The target is the bacterial molybdopterin synthase catalytic subunit.

Target sequence: MFVLTTKAINEIEIPPLLKSLNNGGIVLFEGVVRNHNEGRAVRSLEYECFNEMAQLEGDAIINDAFLKFGIKHIYAIHRYGHLELGEVALRVAVSAPHRTEAFFVCQFVIDEIKRRVPIWKKEHYVEGASDWVACHSCGGPHP

Starting minibinder sequence: GLTPEEIQEIIEQMEEIVAENEGNEEVEEELAEIKAGFEENKNARRQARRILRLFRKRVRKLNQ

Computed backbone of the complex, before any changes:
């Protein structure tokens, strides 16, 4: 299942479909908003997408994973709109018979989402990052 | 990156697809959204050829 949402992902439960007695390996990946990008301090992030095409590609990726690996217990959720530092942008959960398959499928789904889904980010950088350095004089929070 | 002329050619190809699907409000609304995205977002423009490919795929799905 592939889900797009504007809601905070950390408040969303992973679906019960990942609870299978036949599956002994569960892998969870979370992509989070970092405090820097390309050497610049980041204040926040915005994700934009073409919703209908993004949903169509996301559904196709889940189906491709099933056709390629025989794994159907896959949950992927991507947030769009405005995100603060440390918020989850992407969560992928895979349940498989064994850990090797769970890791492979999780990586495949993440890589295909980044390659195929028409969703992109816009970083809001901290201007005046030197201001905090000036407040701490000589680059430290302590002497 | 794509030139403004290349972006316009891609938009024209999408307009041809809309003309082939005249009266389909979903197809028309998606093109309008794509055009707005190209005006507002350089990352959308960088991927314009990929967006055209996805738009074709979406229209085929709508026609099933």
């Amino acid at each position: 299942m592939f889900v797009l949402t504007t809601k905070a992902i950390n408040e969303i439960e992973i679906p019960p479909l990942l609870k299978s007695l036949n599956n002994g390996g569960i892998v969870l990946f979370e992509g989070v908003v970092r405090n820097h990008n390309e050497g610049r301090a980041v204040r926040s992030l915005e994700y934009e997408c073409f919703n209908e095409m993004a949903q169509l590609e996301g559904d196709a990726i889940i189906n491709d994973a099933f056709l390629k690996f025989g794994i159907k217990h896959i949950y992927a959720i991507h947030r769009y709109g405005h995100l603060e530092l440390g918020e989850v942008a992407l969560r992928v959960a895979v349940s498989a018979p064994h850990r090797t398959e769970a890791f492979f499928v999780c990586q495949f789904v993440i890589d295909e989402i980044k390659r195929r889904v028409p969703i992109w980010k816009k970083e809001h950088y901290v201007e005046g990052a030197s201001d905090w350095v000036a407040c701490h004089s000589c680059g430290g929070p302590h002497p | 990156g794509l030139t403004p002329e290349e972006i316009q050619e891609i938009i024209e190809q999408m307009e041809e697809i809309v003309a082939e699907n005249e009266g389909n409000e979903e197809v028309e609304e998606e093109l309008a959204e794509i055009k707005a995205g190209f005006e507002e977002n350089k990352n959308a423009r960088r991927q314009a050829r990929r967006i055209l490919r996805l738009f074709r795929k979406r229209v085929r799905k709508l026609n099933q």

All structures and effects on binding described here are computed predictions, plausible but not measured.

## Candidate 1: G37Y

G37Y puts a tyrosine in place of Gly37, in the binder's second helix. The starting design, our first baseline, has no reliable placement on the target, so the glycine has no assignable contacts. The variant's affinity is estimated to be lower than the baseline's. Its placement is also uncertain, leaving no contacts to explain the drop, and Gly37 stays.

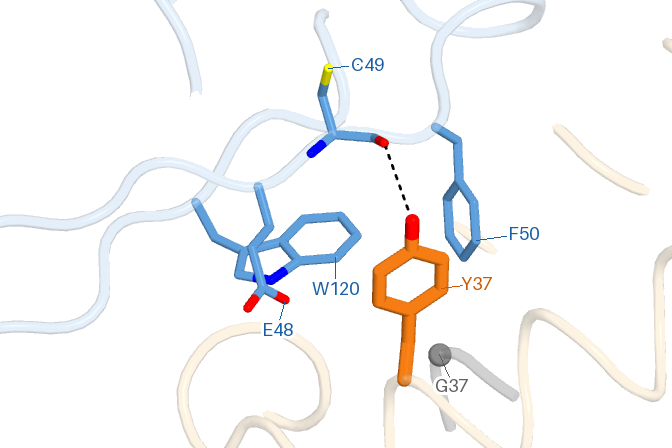
G37Y, with the old residue in gray, the new one in orange and the target's Glu48, Cys49, Phe50 and Trp120 in blue. The close-ups each come from a single predicted structure, whose polar contacts are dashed; the discussion ignores those that don't recur across predictions.

## Candidate 2: L54Y

L54Y exchanges the binder's Leu54, in helix 3, for a larger aromatic residue. The leucine's partners are still undefined. Here the prediction is that the variant binds worse than the baseline. It finds no dependable position on the target either, so the cause remains open, and leucine is retained.

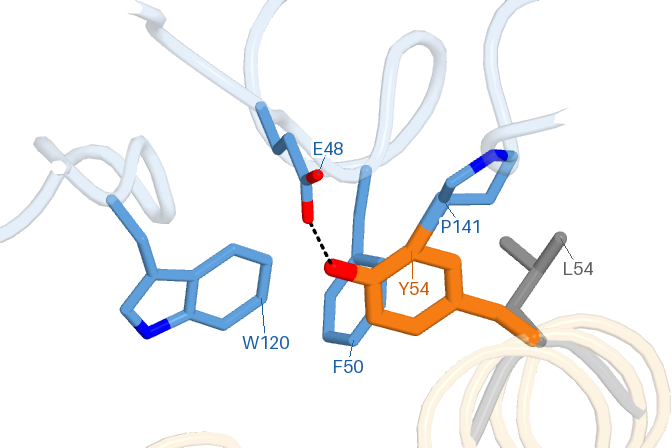
L54Y near the target's Glu48, Phe50, Trp120 and Pro141, with the old binder laid onto the new pose.

## Candidate 3: R58W

R58W trades the binder's flexible, positive Arg58, also in helix 3 and without known partners, for a rigid indole ring. Were the binder to take on this substitution, the expected result would be a loss of binding. The complex remains too uncertain to suggest why, and the starting design is still the baseline.

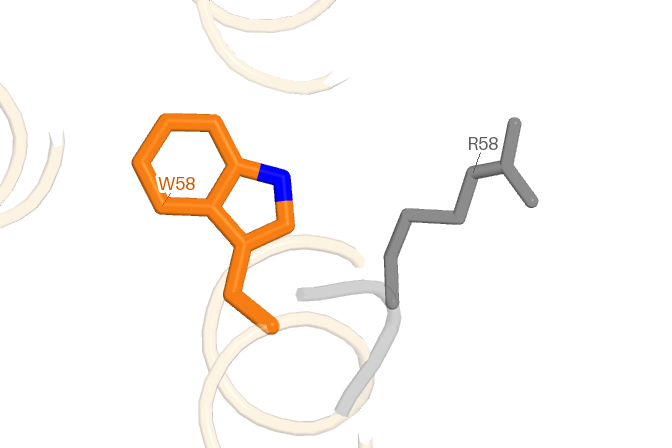
R58W, with the old binder laid onto the new pose and no target residue close enough to draw.

## Candidate 4: E29R

E29R reverses the charge of the binder's Glu29, a helix 2 residue with no established contacts. Introducing it raises the predicted affinity, and the variant becomes the baseline.

The binder now has a defined position, with Arg29 forming a salt bridge to the target's Glu52. The binder's Glu33, one helical turn away, also lies near Glu52. Replacing an acid with a base in this stretch probably turns repulsion into attraction and helps settle the helix on the target.

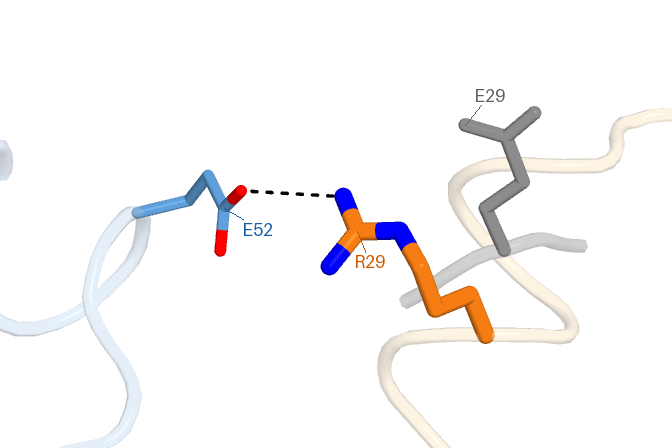
E29R beside the target's Glu52.

## Candidate 5: I34F

I34F enlarges the binder's Ile34, which rests in helix 2 against the target's Phe50 and Met53. The sequence containing it is predicted to bind far more loosely than the baseline. The binder can no longer be placed with confidence. Both side chains are hydrophobic, so the likely problem is shape: a flat ring may not fit where a compact, branched group does. Ile34 stays.

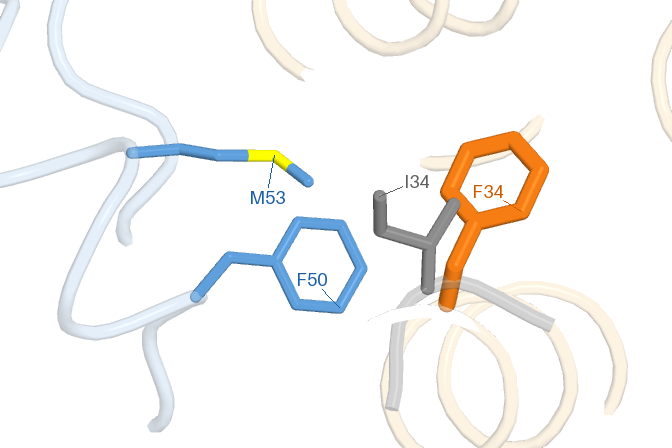
I34F with the target's Phe50 and Met53.

## Candidate 6: E33M

E33M removes the negative charge of the binder's Glu33, which sits in helix 2 near the similarly charged Glu52 of the target. In the prediction, this variant performs worse than the baseline. Methionine only grazes the target's Phe50 and Glu52, so it may add a hydrophobic group without burying it. The contacts do not fully explain the loss, but removing an apparent repulsion evidently need not help. Glu33 is kept.

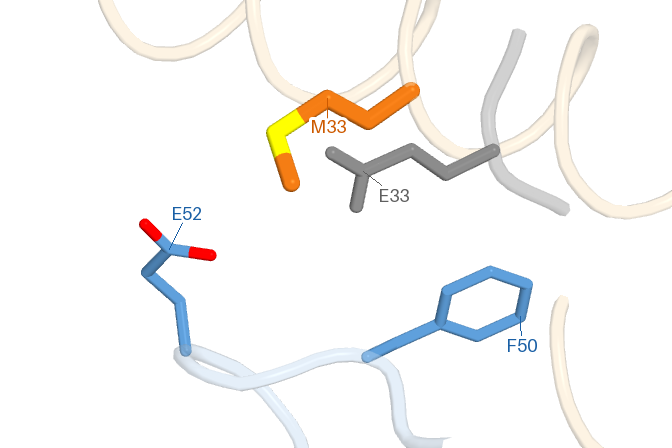
E33M with the target's Phe50 and Glu52.

## Candidate 7: R29H

R29H places histidine at binder position 29, where arginine pairs with the target's Glu52. The variant's estimated affinity is below the baseline's. His29 makes no consistent contact with the target. Histidine is shorter than arginine and mostly uncharged at neutral pH, so it probably lacks both the reach and the charge for the salt bridge. Arg29 carries forward.

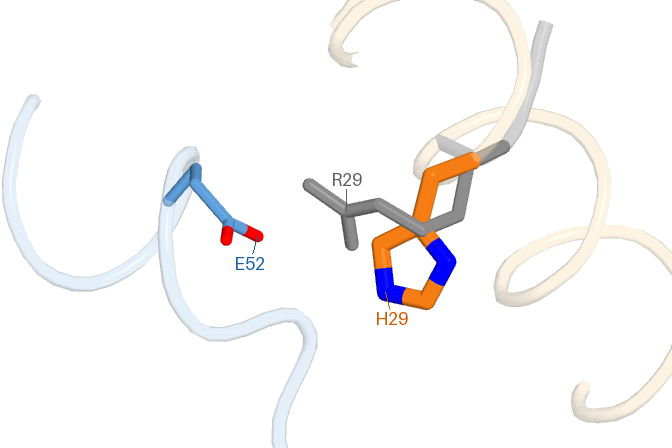
R29H and the target's Glu52.

## Candidate 8: R58M

R58M substitutes a neutral, unbranched side chain for the binder's Arg58, which now lies against the target's Glu52 and Met53. The computed verdict is that the variant binds far worse than the baseline. Its position on the target becomes uncertain. Arginine may suit this spot because it offers a hydrocarbon stem to Met53 and a positive tip to an acidic neighborhood. Neither methionine nor the earlier tryptophan supplies that combination, and Arg58 remains.

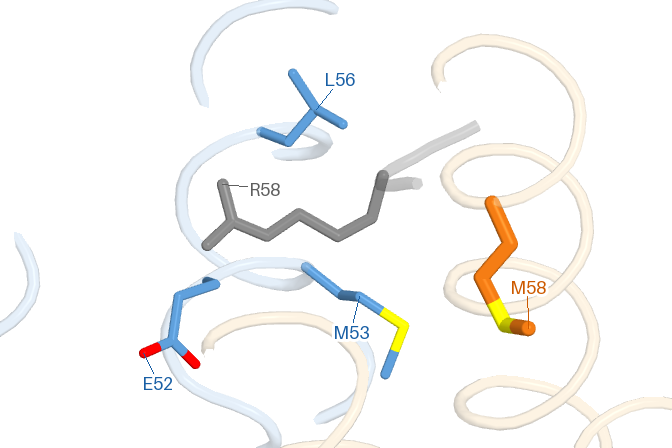
R58M laid onto the earlier design's pose, with the target's Glu52, Met53 and Leu56.

## Candidate 9: E40R

E40R reverses the charge of the binder's Glu40, at the end of helix 2, which lies close to Glu48 on a target strand. With this substitution, the expected result is an improvement in binding. Arg40 both leans against Glu48 and forms a salt bridge with it. The gain probably comes from exchanging a repulsive pair for an attractive one. The baseline now carries E29R/E40R.

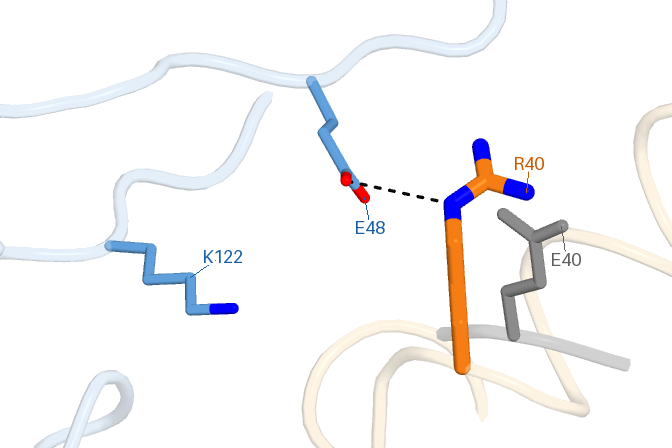
E40R with the target's Glu48 and Lys122.

## Candidate 10: R40K

R40K keeps a positive charge at binder position 40, where arginine is paired with the target's Glu48. Introducing lysine lowers the predicted affinity. Lys40 only brushes Glu48, and the salt bridge is gone. Charge alone appears insufficient here: arginine's greater length and broad guanidinium group probably let it engage a carboxylate that lysine reaches poorly. Arg40 is retained.

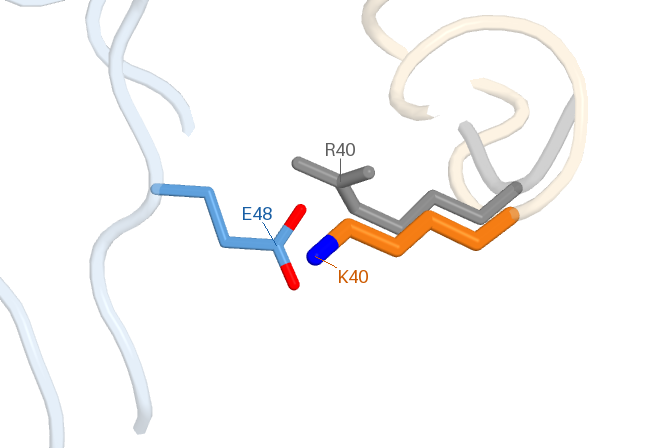
R40K beside the target's Glu48.

## Candidate 11: K57Y

K57Y replaces the binder's Lys57, in helix 3. This lysine touches the target's Leu56 and forms a salt bridge with the target's Glu57, while lying near its positive Arg116. The sequence containing tyrosine is modelled as binding much more loosely than the baseline. Tyr57 preserves only the Leu56 contact. Losing the salt bridge probably costs more than is gained by removing the repulsion from Arg116, and the lysine stays.

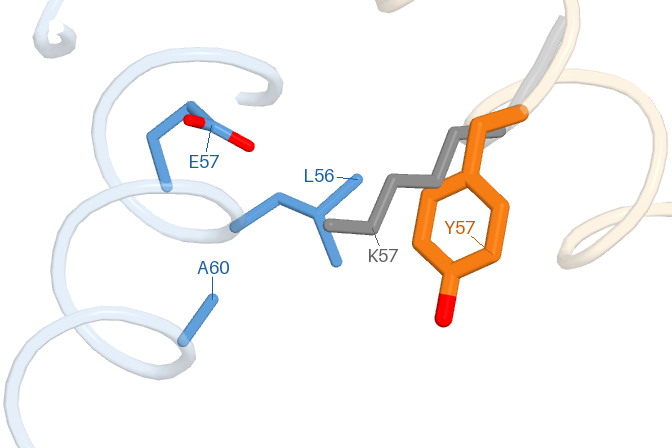
K57Y with the target's Leu56, Glu57 and Ala60.

## Candidate 12: N41D

N41D turns an amide into an acid at the binder's Asn41, which sits in the loop between helices 2 and 3 and contacts the target's Trp132. The variant is predicted to perform far worse than the baseline.

Asp41 forms a hydrogen bond with the target's Trp120, and the binder's Arg50 gains one to the backbone of the target's Val117. However, the new negative charge lies near the target's Glu48, and the binder's Arg40 loses its packing against that residue. The disturbance around Glu48 seems to outweigh the added hydrogen bonds. Asn41 is kept.

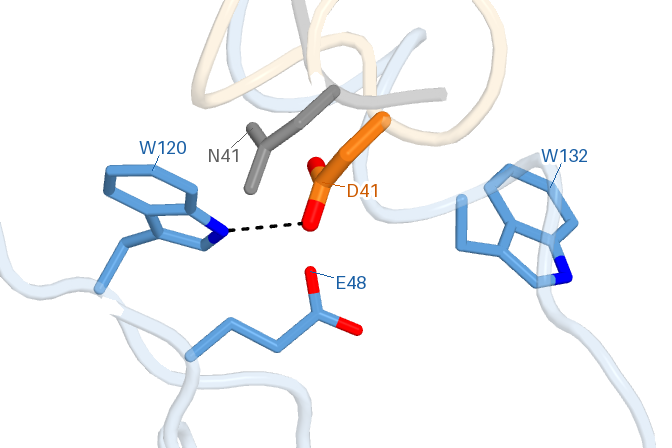
N41D with the target's Glu48, Trp120 and Trp132.

## Candidate 13: N41Y

N41Y puts a neutral aromatic ring at the same binder loop position, where asparagine meets the target's Trp132. The variant's affinity is estimated to be far below the baseline's. No reliable binding arrangement remains, possibly because the ring is too bulky for this turn. Together with the aspartate result, this suggests that the position prefers a small, uncharged side chain. The baseline is unchanged.

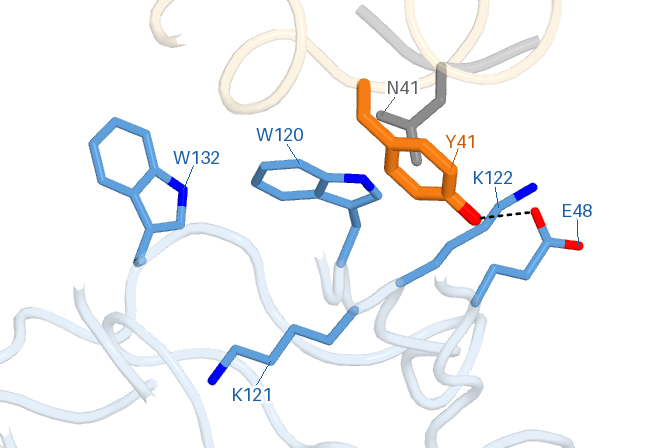
N41Y with the target's Glu48, Trp120, Lys121, Lys122 and Trp132.

## Candidate 14: L54M

L54M is a conservative substitution at the binder's Leu54, now nestled among the target's Met53, Glu57 and Pro118. The prediction for this one is weaker binding than the baseline's. Met54 touches the same partners, but elsewhere the binder's Asn41 loses contact with the target's Trp132, and its Lys57 is no longer near the target's Arg116. The longer, more flexible side chain may shift how the whole binder sits. Leu54 stays.

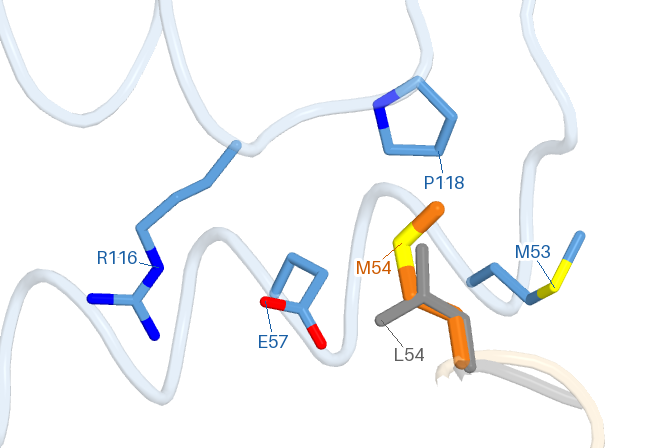
L54M among the target's Met53, Glu57, Arg116 and Pro118.

## Candidate 15: R50I

R50I shortens and neutralizes the binder's Arg50, in helix 3. This arginine is near the positive charges of the target's Arg115 and Arg116, yet it lies against Arg116 and hydrogen bonds to its backbone. Were the binder to adopt isoleucine, a loss of binding would be expected. Ile50 has no persistent target contact. The backbone bond and packing are probably worth more than the repulsion costs, and Arg50 remains.

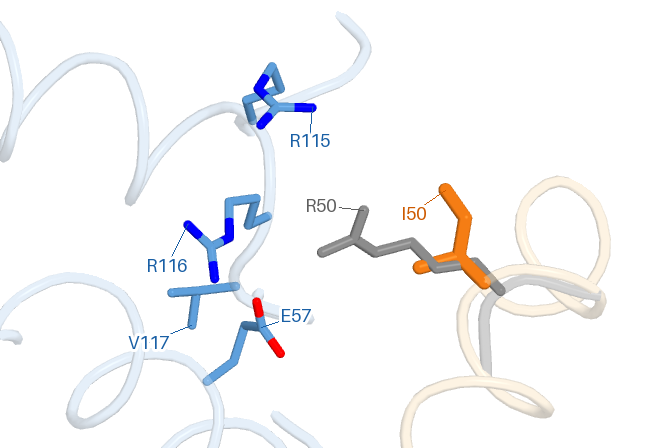
R50I with the target's Glu57, Arg115, Arg116 and Val117.

## Candidate 16: N43E

N43E lengthens and charges the binder's Asn43, which touches the target's Trp120 from the beginning of helix 3. Introducing it raises the computed affinity, and it joins the baseline.

Glu43 keeps the Trp120 contact and extends to Trp132, Val133 and Ala134 in a target loop. The binder's Gln47 also comes against Trp120. No salt bridge appears, so broader packing is the likely benefit. A negative charge near a helix's amino terminus may also stabilize that helix.

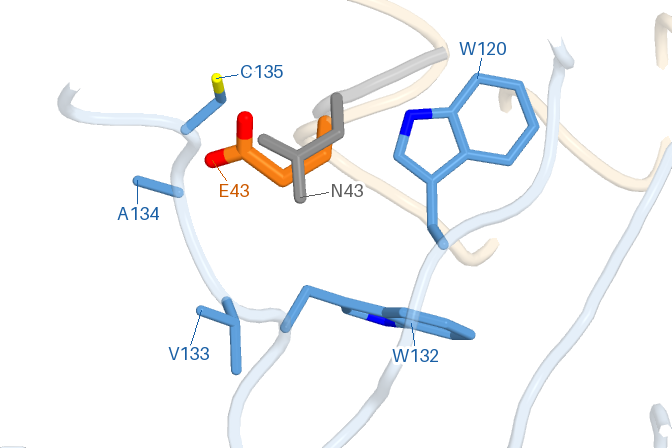
N43E with the target's Trp120, Trp132, Val133, Ala134 and Cys135.

## Candidate 17: K42P

K42P places proline at the first position of the binder's helix 3. The outgoing Lys42 forms a salt bridge with the target's Asp131 and rests against its Trp132. The sequence containing proline is predicted to bind more tightly, and becomes the baseline.

Pro42 retains the Trp132 contact, but the salt bridge disappears and the binder's Glu43 no longer touches Trp132. Contacts alone therefore do not explain the gain. Proline is well tolerated at the start of a helix, and it may stiffen this junction while presenting its ring to the tryptophan.

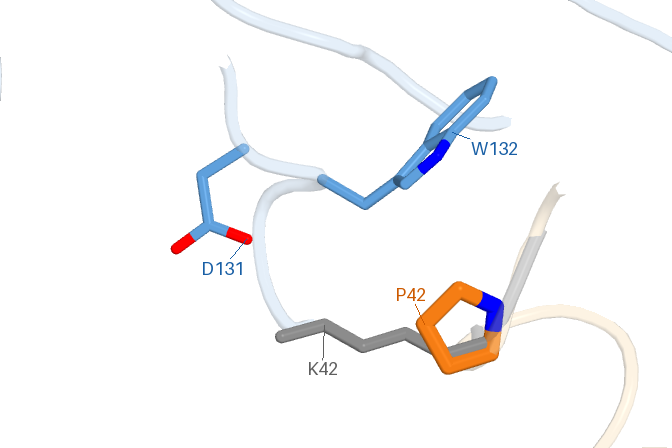
K42P with the target's Asp131 and Trp132.

## Candidate 18: N24E

N24E adds a negative charge at the binder's Asn24, a loop residue before helix 2 with no lasting target contact. The variant is predicted to perform on par with the baseline. Glu24 does not engage the target either, which probably explains the neutral result. The substitution is not carried forward.

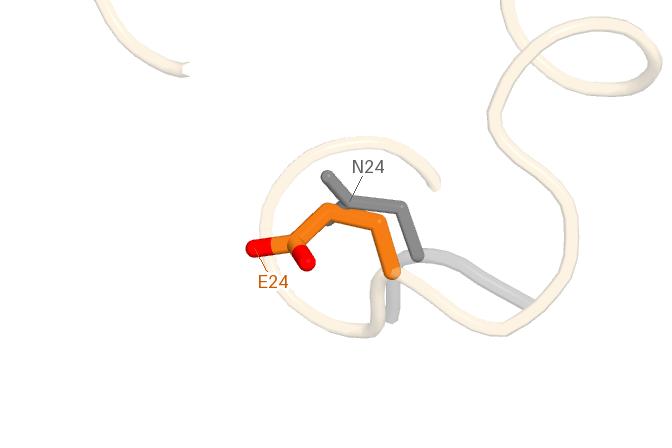
N24E, with no target residue near enough to be drawn.

## What the target wants from a binder

The best design in the series carries E29R/E40R/K42P/N43E. It is predicted to bind far better than the starting design, and its interface is modelled with confidence.

Final sequence: GLTPEEIQEIIEQMEEIVAENEGNEEVERELAEIKAGFERNPEARRQARRILRLFRKRVRKLNQ

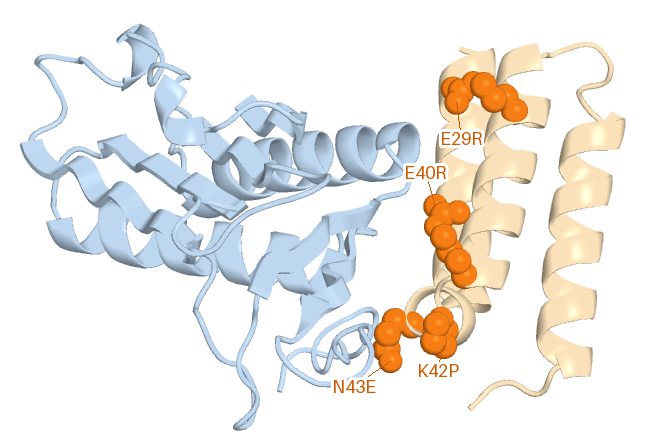
The whole final complex, with the target in pale blue, the binder in pale orange and the side chains that differ from the start as orange spheres.

The predictions favor a closely fitted aliphatic center. The binder's Ile34, Ala44, Ile51 and Leu54 together cover the target's Phe50, Met53, Pro118 and Trp120. Among the variants compared, isoleucine is preferred at position 34 and leucine at 54, while positions 44 and 51 are untested.

Around this center, they favor long, positive side chains that reach the target's acids. The binder's Arg29, Arg40 and Lys57 pair with the target's Glu52, Glu48 and Glu57, respectively. Arginine is also preferred at binder position 58, against the target's Glu52 and Met53, and at position 50, where it bonds to the backbone of the target's Arg116.

Beside the target's Trp120 and Trp132, the favored binder turn has a small, neutral Asn41, a rigid Pro42 and a Glu43 long enough to reach the adjoining target loop.

The predictions argue against the aromatic replacements tried at binder positions 34, 37, 41, 54, 57 and 58, against acids at 29, 40 or 41, and against shortening the interface arginines. They also caution against judging a residue by one charge pair: the binder's Glu33 and Arg50 outrank their hydrophobic replacements despite nearby like charges, while proline outranks Lys42 despite giving up a salt bridge.